# Nanobody design against a response regulatory domain-containing protein

The target is a response regulatory domain-containing protein from the Patescibacteria group.

Target sequence: MPEKKTVLVIEDEPSLQEALKLKLGKAGVEVFTASSGEEALEVLKTLRPTLVSLDLLLPKINGLEVLRQIRQNPETANLPVIVVSVSGGNEKLRQAFSFNVVDYIIKSEYTIEEIVKKLKEVLKNL

Starting nanobody, numbered sequentially along the chain: QVQLVESGGGLVQAGGSLRLSCAASGFTSPIFNMYWYRQAPGKEREWVAAISASEGRTEYADSVKGRFTISRDNAKNTVYLQMNSLKPEDTAVYYCYVISGDGYWGQGTQVTVSA

Here is the predicted structure of the unmutated complex.
């Protein structure tokens, strides 16, 4: 049997989070959500998703710190992470690359349908 | 089966240039970021450069910025690292790397820069 693909969506904007969950769910993807970095790290104590979709702009701890902790934990060090964020700024982009992200998507350059399509394409190749 | 094979390393004098290649197979390389890392003797492996899947954006470690250029040829599934103005501290084994499910490393290619 093919394994069920799962995504953890780490996004604090409720409308985008819900839209991603709905559209990916229609494609047969099981979607988990976290609205903060701390919630995301708590979920990752037990969940091993196929892919993490990470917004760098999060309340409390920022997404780069979440990414750092994912990479430093041996059990999640190679977990595929795709960044989906409103701003790249050169330093944030460089730091995300240094943590081996699958891709970096700047939200303003894509429609939500295009973002979902990219997520599904990545999942298909994982 | 993801395979990454680096080539192009060698011995070069300081100030010289080398071009490394990483031939990739077993995954759809245009949809994943590709990375170069290096490991000097007695040191941990460190990130050198990245090229994004989306938009072909490139980024570099501060120690190589302005001297190294990463590029890719999607028709050949190959990533390149052009290394100019080489310094003895660039001496290392250079690895290419991709996360496509698990993380996959090439076997590495030795670069030695003599004073």
């Amino acid at each position: 049997m093919p394994e069920k693909k799962t995504v953890l969506v780490i996004e604090d904007e409720p409308s985008l989070q819900e839209a991603l969950k709905l559209k990916l769910g229609k494609a047969g993807v099981e979607v988990f959500t976290a609205s903060s970095g701390e919630e995301a790290l708590e979920v990752l104590k037990t969940l091993r998703p196929t892919l993490v979709s990470l917004d760098l702009l999060l309340p409390k701890i920022n997404g780069l710190e979440v990414l750092r902790q994912i990479r430093q934990n041996p059990e999640t060090a190679n977990l595929p992470v795709i960044v989906v964020s409103v701003s790249g700024g050169n330093e944030k982009l460089r730091q995300a690359f240094s943590f081996n992200v699958v891709d970096y998507i700047i939200k303003s350059e894509y429609t939500i349908e295009e973002i979902v399509k990219k997520l599904k394409e990545v999942l298909k190749n994982l | 089966q993801v395979q990454l094979v680096e080539s192009g390393g060698g011995l070069v004098q300081a100030g010289g240039s080398l071009r490394l290649s990483c031939a990739a197979s077993g995954f759809t390389s245009p949809i994943f970021n590709m990375y170069w890392y290096r490991q000097a003797p007695g040191k941990e492996r460190e990130w050198v450069a990245a090229i994004s899947a989306s938009e072909g954006r490139t980024e570099y470690a501060d120690s190589v910025k302005g001297r190294f250029t990463i590029s890719r040829d999607n028709a050949k599934n190959t990533v390149y690292l052009q290394m100019n103005s080489l310094k003895p501290e660039d001496t290392a084994v250079y690895y290419c790397y991709v996360i496509s499910g698990d993380g996959y490393w090439g076997q590495g290619t030795q670069v030695t820069v003599s004073a």

All structures and binding outcomes here are computed predictions, untested by experiment.

## 1. E55D

Variant E55D likely binds on par with its parent, the best design so far. In CDR2, Glu55 hydrogen-bonds to target Tyr110 but lies near the like-charged target Glu109. The shorter aspartate loses the bond and keeps the repulsion. A new hydrogen bond from binder Ser52 to target Asp103 may compensate. The starting design remains the parent.

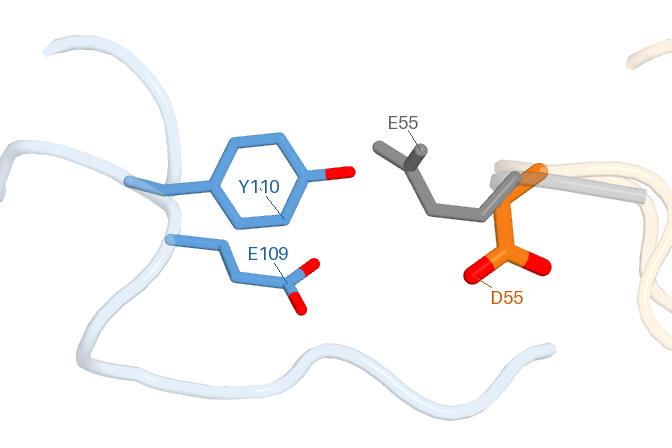
E55D, with the old side chain in gray, the new one in orange, and target Glu109 and Tyr110 in blue. Only one of the repeated predictions is pictured each time, with dashes for its possible hydrogen bonds; the discussion ignores those that don't recur across predictions.

## 2. S52D/A53V/S54D

Following S52D/A53V/S54D, the target is predicted to be bound worse than by the parent. The original CDR2 residues meet target Phe97 and Asp103, with binder Ser54 hydrogen-bonding to the latter. The variant cannot be placed reliably, so repulsion between the added carboxylates and Asp103 is only an inference.

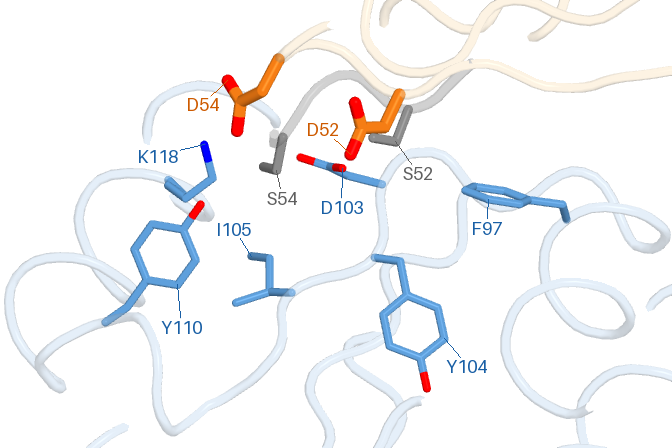
S54D and S52D laid onto the parent's pose, near target Phe97, Asp103 and Lys118.

## 3. I31N/Y97A/G103L

The takeaway for I31N/Y97A/G103L is that predicted binding deteriorates. In the parent, Ile31 rests against target Glu121, Val122 and Asn125, Tyr97 meets target Asn100, and Gly103 grazes target Asn78. Removing nonpolar surface at the first two positions may cost packing, though the variant's pose is uncertain.

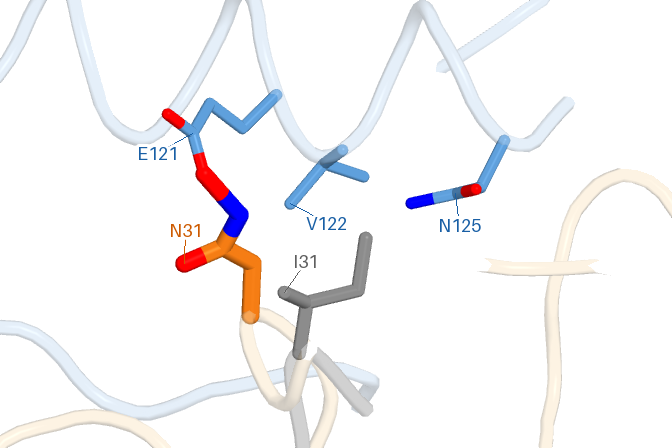
I31N beside target Glu121, Val122 and Asn125.

## 4. F32M

As a variant of the parent, F32M is a weaker predicted binder. Phe32 in CDR1 nestles against target Val102, Asn125 and Leu126. No dependable complex emerges with methionine, suggesting that hydrophobicity alone cannot replace the phenyl ring.

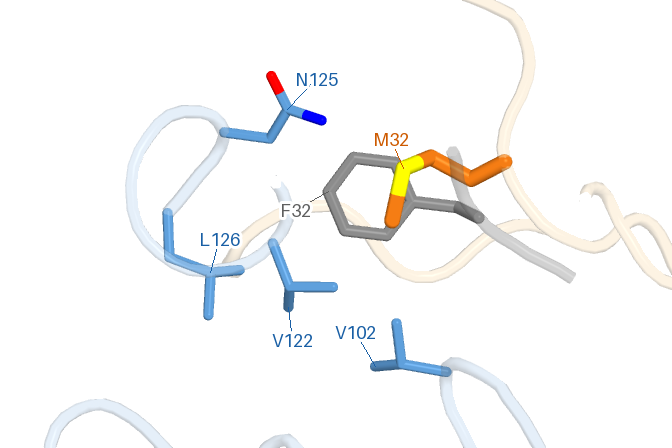
F32M among target Val102, Val122, Asn125 and Leu126.

## 5. F32H/Y97H/G103W

Probably, F32H/Y97H/G103W leaves the nanobody binding less tightly. Histidine brings a smaller, more polar ring to the patch at target Val102 and Leu126, while the other mutations alter residues facing target Asn100 and Asn78. The pose is unresolved, and no single mutation can be blamed.

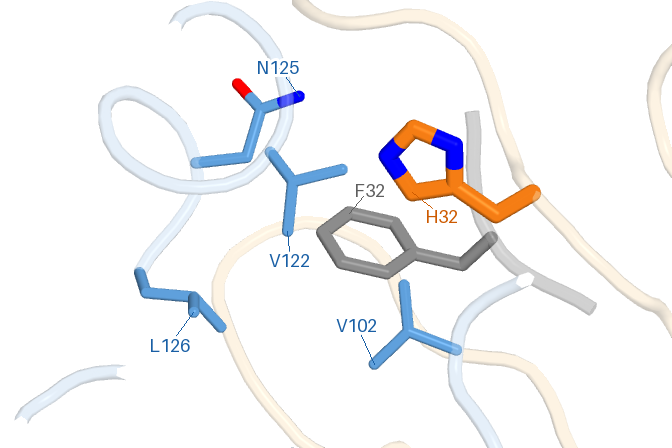
F32H near target Val102, Asn125 and Leu126.

## 6. I31R/E59D/S100Y

The I31R/E59D/S100Y variant's engagement with the target likely fades. It puts a charge where binder Ile31 meets target Val122, shortens the side chain lying along target Leu93, Arg94 and Phe97, and enlarges a serine that skims target Asn125. Without a trustworthy model, any of these could be responsible.

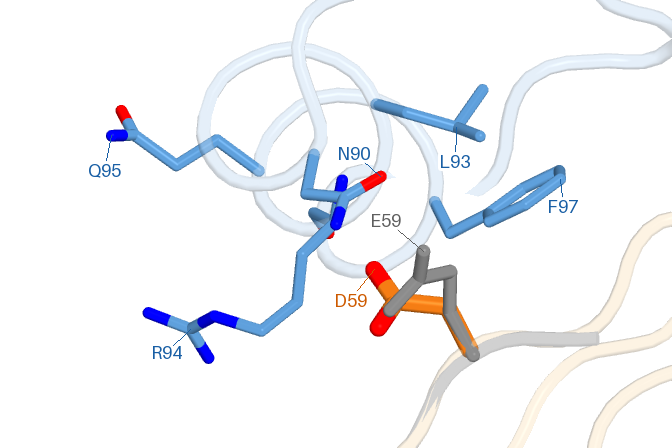
E59D laid onto the parent's pose, beside target Leu93, Arg94 and Phe97.

## 7. N33F

Variant N33F likely binds more loosely than the parent. Binder Asn33 sits against target Phe97 and Val102 and hydrogen-bonds to the target backbone at Val101 and Val102. Phenylalanine cannot make the side-chain bond and may be too bulky here, although its placement is unreliable.

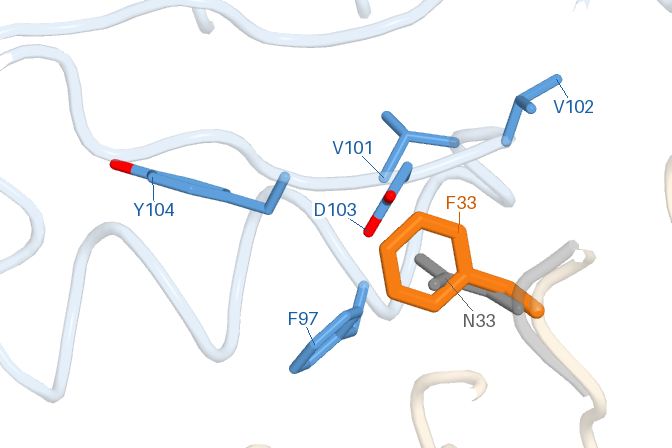
N33F laid onto the parent's pose, near target Phe97, Val101 and Val102.

## 8. I31K/Y35W/E59T

Following I31K/Y35W/E59T, the target is expected to be bound less well. Binder Tyr35 fits against target Phe97 and Asn100 and hydrogen-bonds to the backbone of target Val101. Tryptophan is larger and lacks the hydroxyl, but two other contact residues change with it, and no clear pose separates their effects.

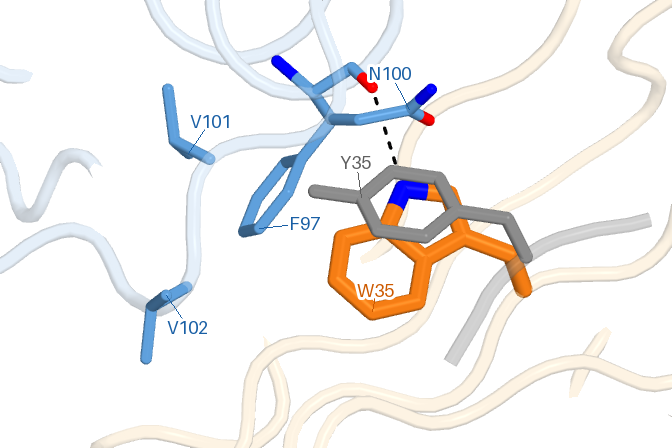
Y35W beside target Phe97, Asn100 and Val101.

## 9. N33I/S52D/E55G

For N33I/S52D/E55G, the takeaway is poorer predicted binding. The variant removes side chains that hydrogen-bond to target Val101 and Tyr110, and puts a charge where binder Ser52 touches target Phe97. These are plausible costs, but the complex is too uncertain to confirm them.

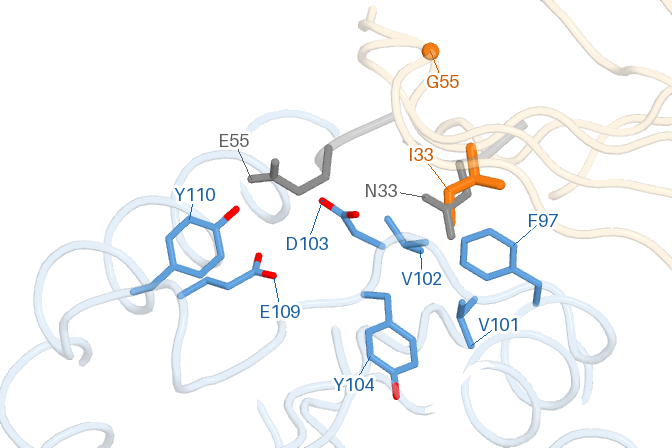
N33I and E55G with target Phe97, Val101, Glu109 and Tyr110.

## 10. A53K/Y97H/S100F

Relative to the parent, A53K/Y97H/S100F is modelled as a weaker binder. Binder Ala53 lies against target Asp103, so lysine might offer a salt bridge. Any such benefit fails to show alongside the mutations facing target Asn100, Asn125 and Leu126, and the variant has no convincing pose.

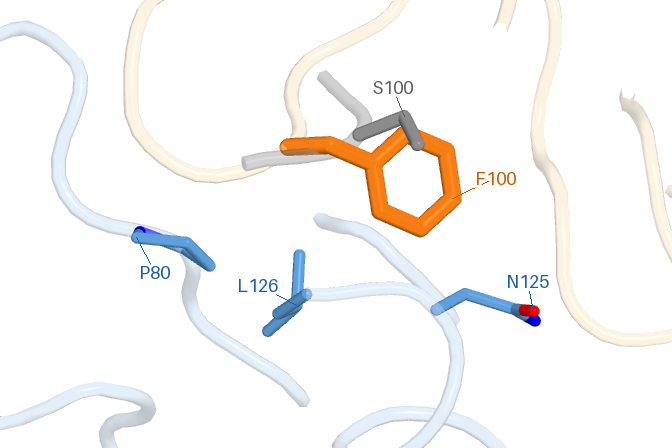
S100F near target Pro80, Asn125 and Leu126.

## 11. I99W/S100G/D102G

I99W/S100G/D102G probably leaves the target held less tightly. In CDR3, Ile99 contacts target Asn78, Asn100 and Val102, while binder Ser100 and Asp102 hardly reach the target. Tryptophan may be oversized, or the glycines may loosen the loop; the geometry is too doubtful to tell.

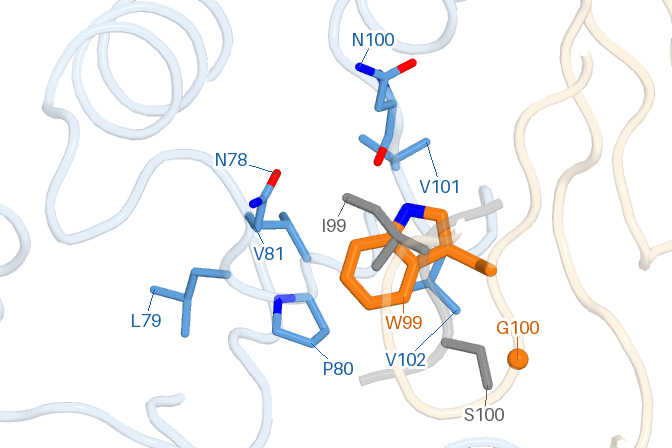
I99W and S100G laid onto the parent's pose, near target Asn78, Asn100 and Val102.

## 12. I99F

The I99F variant's engagement with the target likely intensifies, and by a large margin. Phe99 keeps contact with target Asn78 and Asn100 but leaves Val102. Elsewhere, binder Glu55 and Arg57 gain packing against target Tyr110 and Leu93, respectively, while binder Tyr37 loses its hydrogen bond to target Asn100. These mixed changes do not explain so large a gain. I99F becomes the parent.

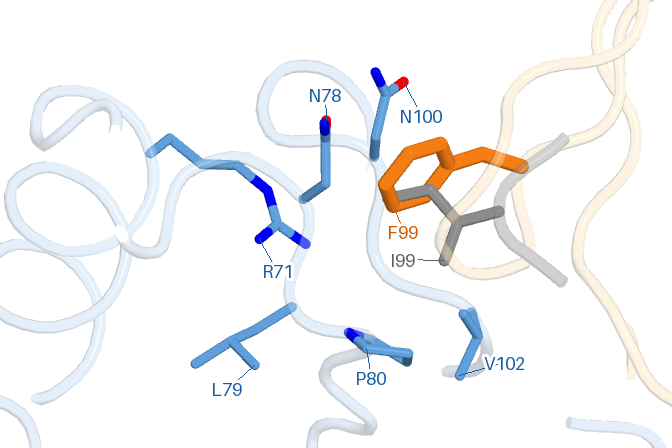
I99F among target Asn78, Pro80, Asn100 and Val102.

## 13. R57Y

Variant R57Y is likely a looser binder than the new parent. Tyrosine preserves the contacts with target Leu93 and Ile106 and adds target Tyr104, but gives up arginine's salt bridge to target Glu109. The charge pair appears to be worth more than the extra packing, and Arg57 stays.

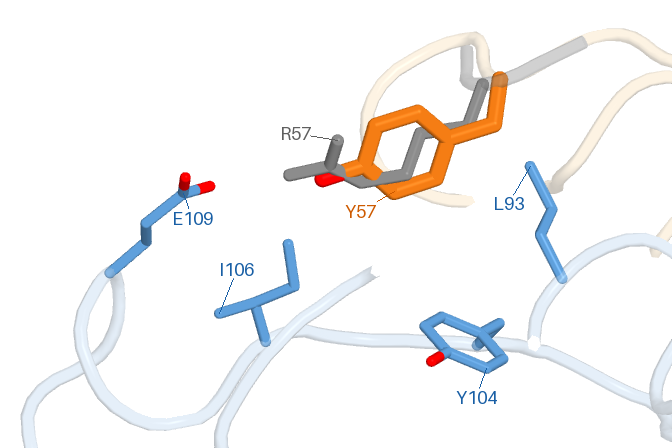
R57Y with target Leu93, Tyr104, Ile106 and Glu109.

## 14. E59Q/F99I/G101W

Following E59Q/F99I/G101W, the target is predicted to be bound better than by the parent. Binder Gly101 only brushes target Asn78 and Pro80, whereas Trp101 spreads over target loop residues Arg48, Thr76, Leu79 and Pro80 and hydrogen-bonds to the backbone of target Pro49. Binder Gln59 trades a salt bridge with target Arg94 for a hydrogen bond to target Asn90. The restored Ile99 meets target Asn78 and Val102.

The tryptophan's broad footprint is a plausible source of the gain, but no variant isolates it. All three mutations carry forward.

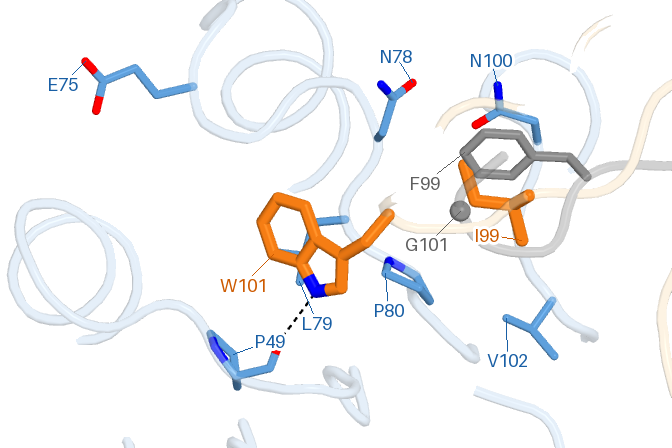
F99I and G101W near target Pro49, Asn78, Leu79 and Pro80.

## 15. S52H/Q59F/Y97W

The takeaway for S52H/Q59F/Y97W is that predicted binding deteriorates sharply. Binder Ser52 and Gln59 both touch target Phe97, and binder Tyr97 adjoins target Asn100. Larger side chains may crowd this area, and Phe59 cannot keep the side-chain bond to target Asn90. No reliable structure is available to check either idea.

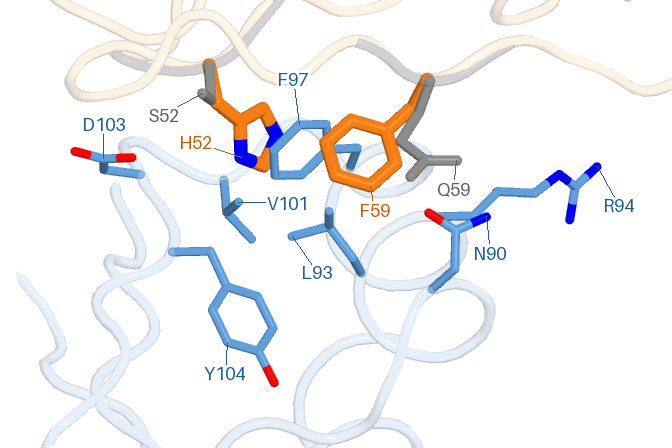
Q59F and S52H laid onto the parent's pose, near target Asn90, Phe97 and Asp103.

## 16. A53V

As a variant of the parent, A53V is a far weaker predicted binder. Although larger than alanine, valine makes only glancing contact with target Asp103. Binder Ser52 leaves target Phe97, and backbone hydrogen bonds from binder Ser54 to target Asp103 and from binder Ile31 to target Lys118 disappear. In this parent, the branched side chain seems to displace CDR2.

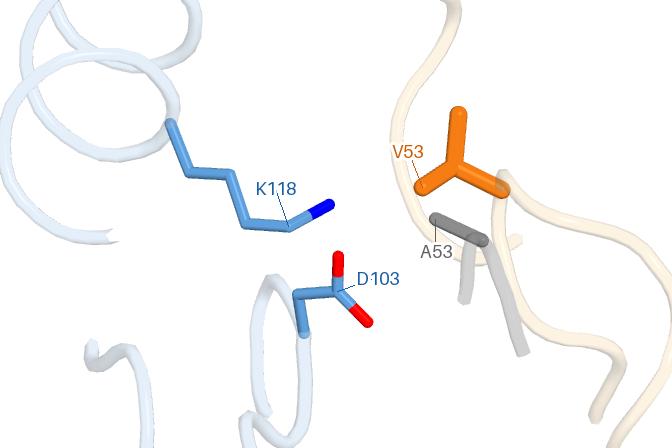
A53V beside target Asp103 and Lys118.

## 17. N33V

Probably, N33V leaves the nanobody binding less tightly. Val33 keeps the backbone pairing with target Val102 and adds contact with target Phe97 and Asp103, but loses the hydrogen bond to target Val101. Binder Ala53 also leaves target Asp103, and the same Ile31 and Ser54 backbone bonds vanish, so part of the cost may be indirect.

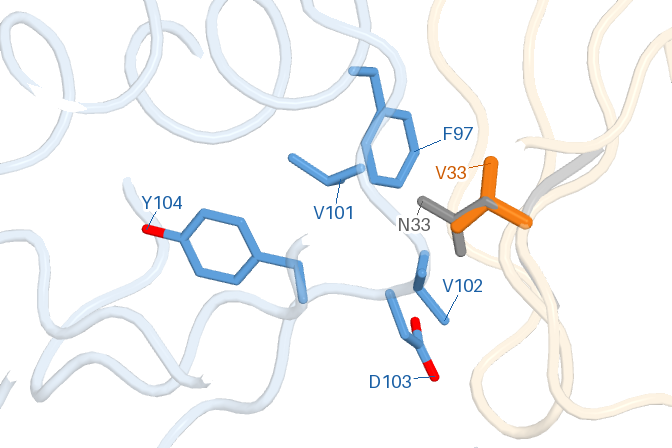
N33V among target Phe97, Val101, Val102 and Asp103.

## 18. N33V/A53V/S54L

The N33V/A53V/S54L variant's engagement with the target likely intensifies. Binder Leu54 gives up serine's side-chain hydrogen bond to target Asp103 but keeps the backbone one, and lies against target Asp103 and Lys118. Binder Val33 touches target Val102 without asparagine's hydrogen bonds, and Val53 scarcely reaches target Asp103. In CDR1, Ser29 and Pro30 settle against target Asn125 as Thr28 loses its bonds to it.

Each valine is unfavorable alone, yet this combination carries forward. Leucine may seat CDR2 so that its backbone bond survives, although neither S54L alone nor the valine pair is tested.

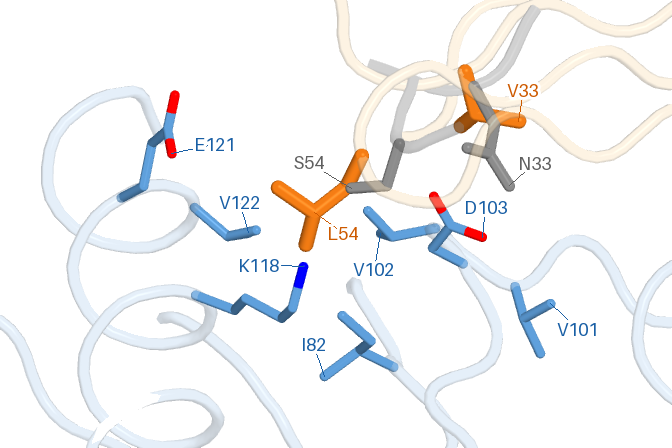
S54L and N33V, with the parent laid onto the new pose, near target Val102, Asp103 and Lys118.

## Final design

The best design is N33V/A53V/S54L/E59Q/G101W, predicted to bind far better than the starting nanobody.

Final sequence: QVQLVESGGGLVQAGGSLRLSCAASGFTSPIFVMYWYRQAPGKEREWVAAISVLEGRTQYADSVKGRFTISRDNAKNTVYLQMNSLKPEDTAVYYCYVISWDGYWGQGTQVTVSA

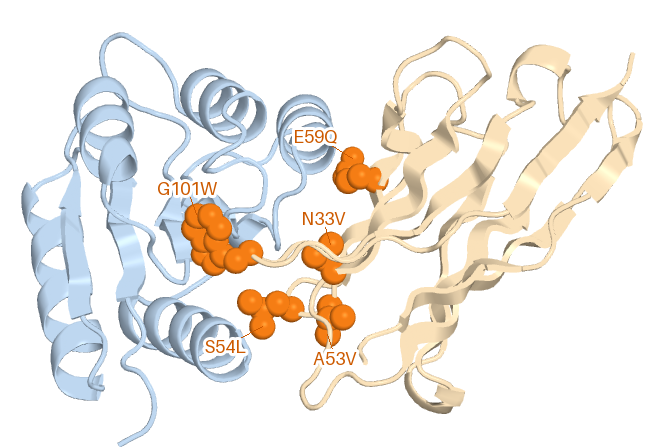
The final complex, with the target in pale blue, the binder in pale orange and side chains that differ from the start as orange spheres.

## What this target wants from a binder

The predictions favor surrounding target Phe97 with aromatic binder residues Tyr35 and Trp47, small Ala50 and Ser52, and longer, polar Arg57 and Gln59. Target Asp103 is a polar anchor, hydrogen-bonded to the CDR2 backbone and, in the final model, salt-bridged to binder Arg57. Leu54 suits this region in combination with Val33 and Val53.

Around this core, the models favor binder Phe32 against the target helix bearing Glu121, Val122 and Asn125, and binder Trp101 across the target loops near Pro49 and Pro80. Binder position 99 takes a hydrophobic side chain: phenylalanine is preferred in the starting background, while isoleucine serves alongside Gln59 and Trp101.

The predictions argue against replacing binder Phe32, swapping Arg57 for tyrosine, putting phenylalanine at 33, or introducing valine at 33 or 53 alone. More tentatively, because the evidence comes from combined mutations, they disfavor extra acidic residues near target Asp103 and extra bulk around target Phe97.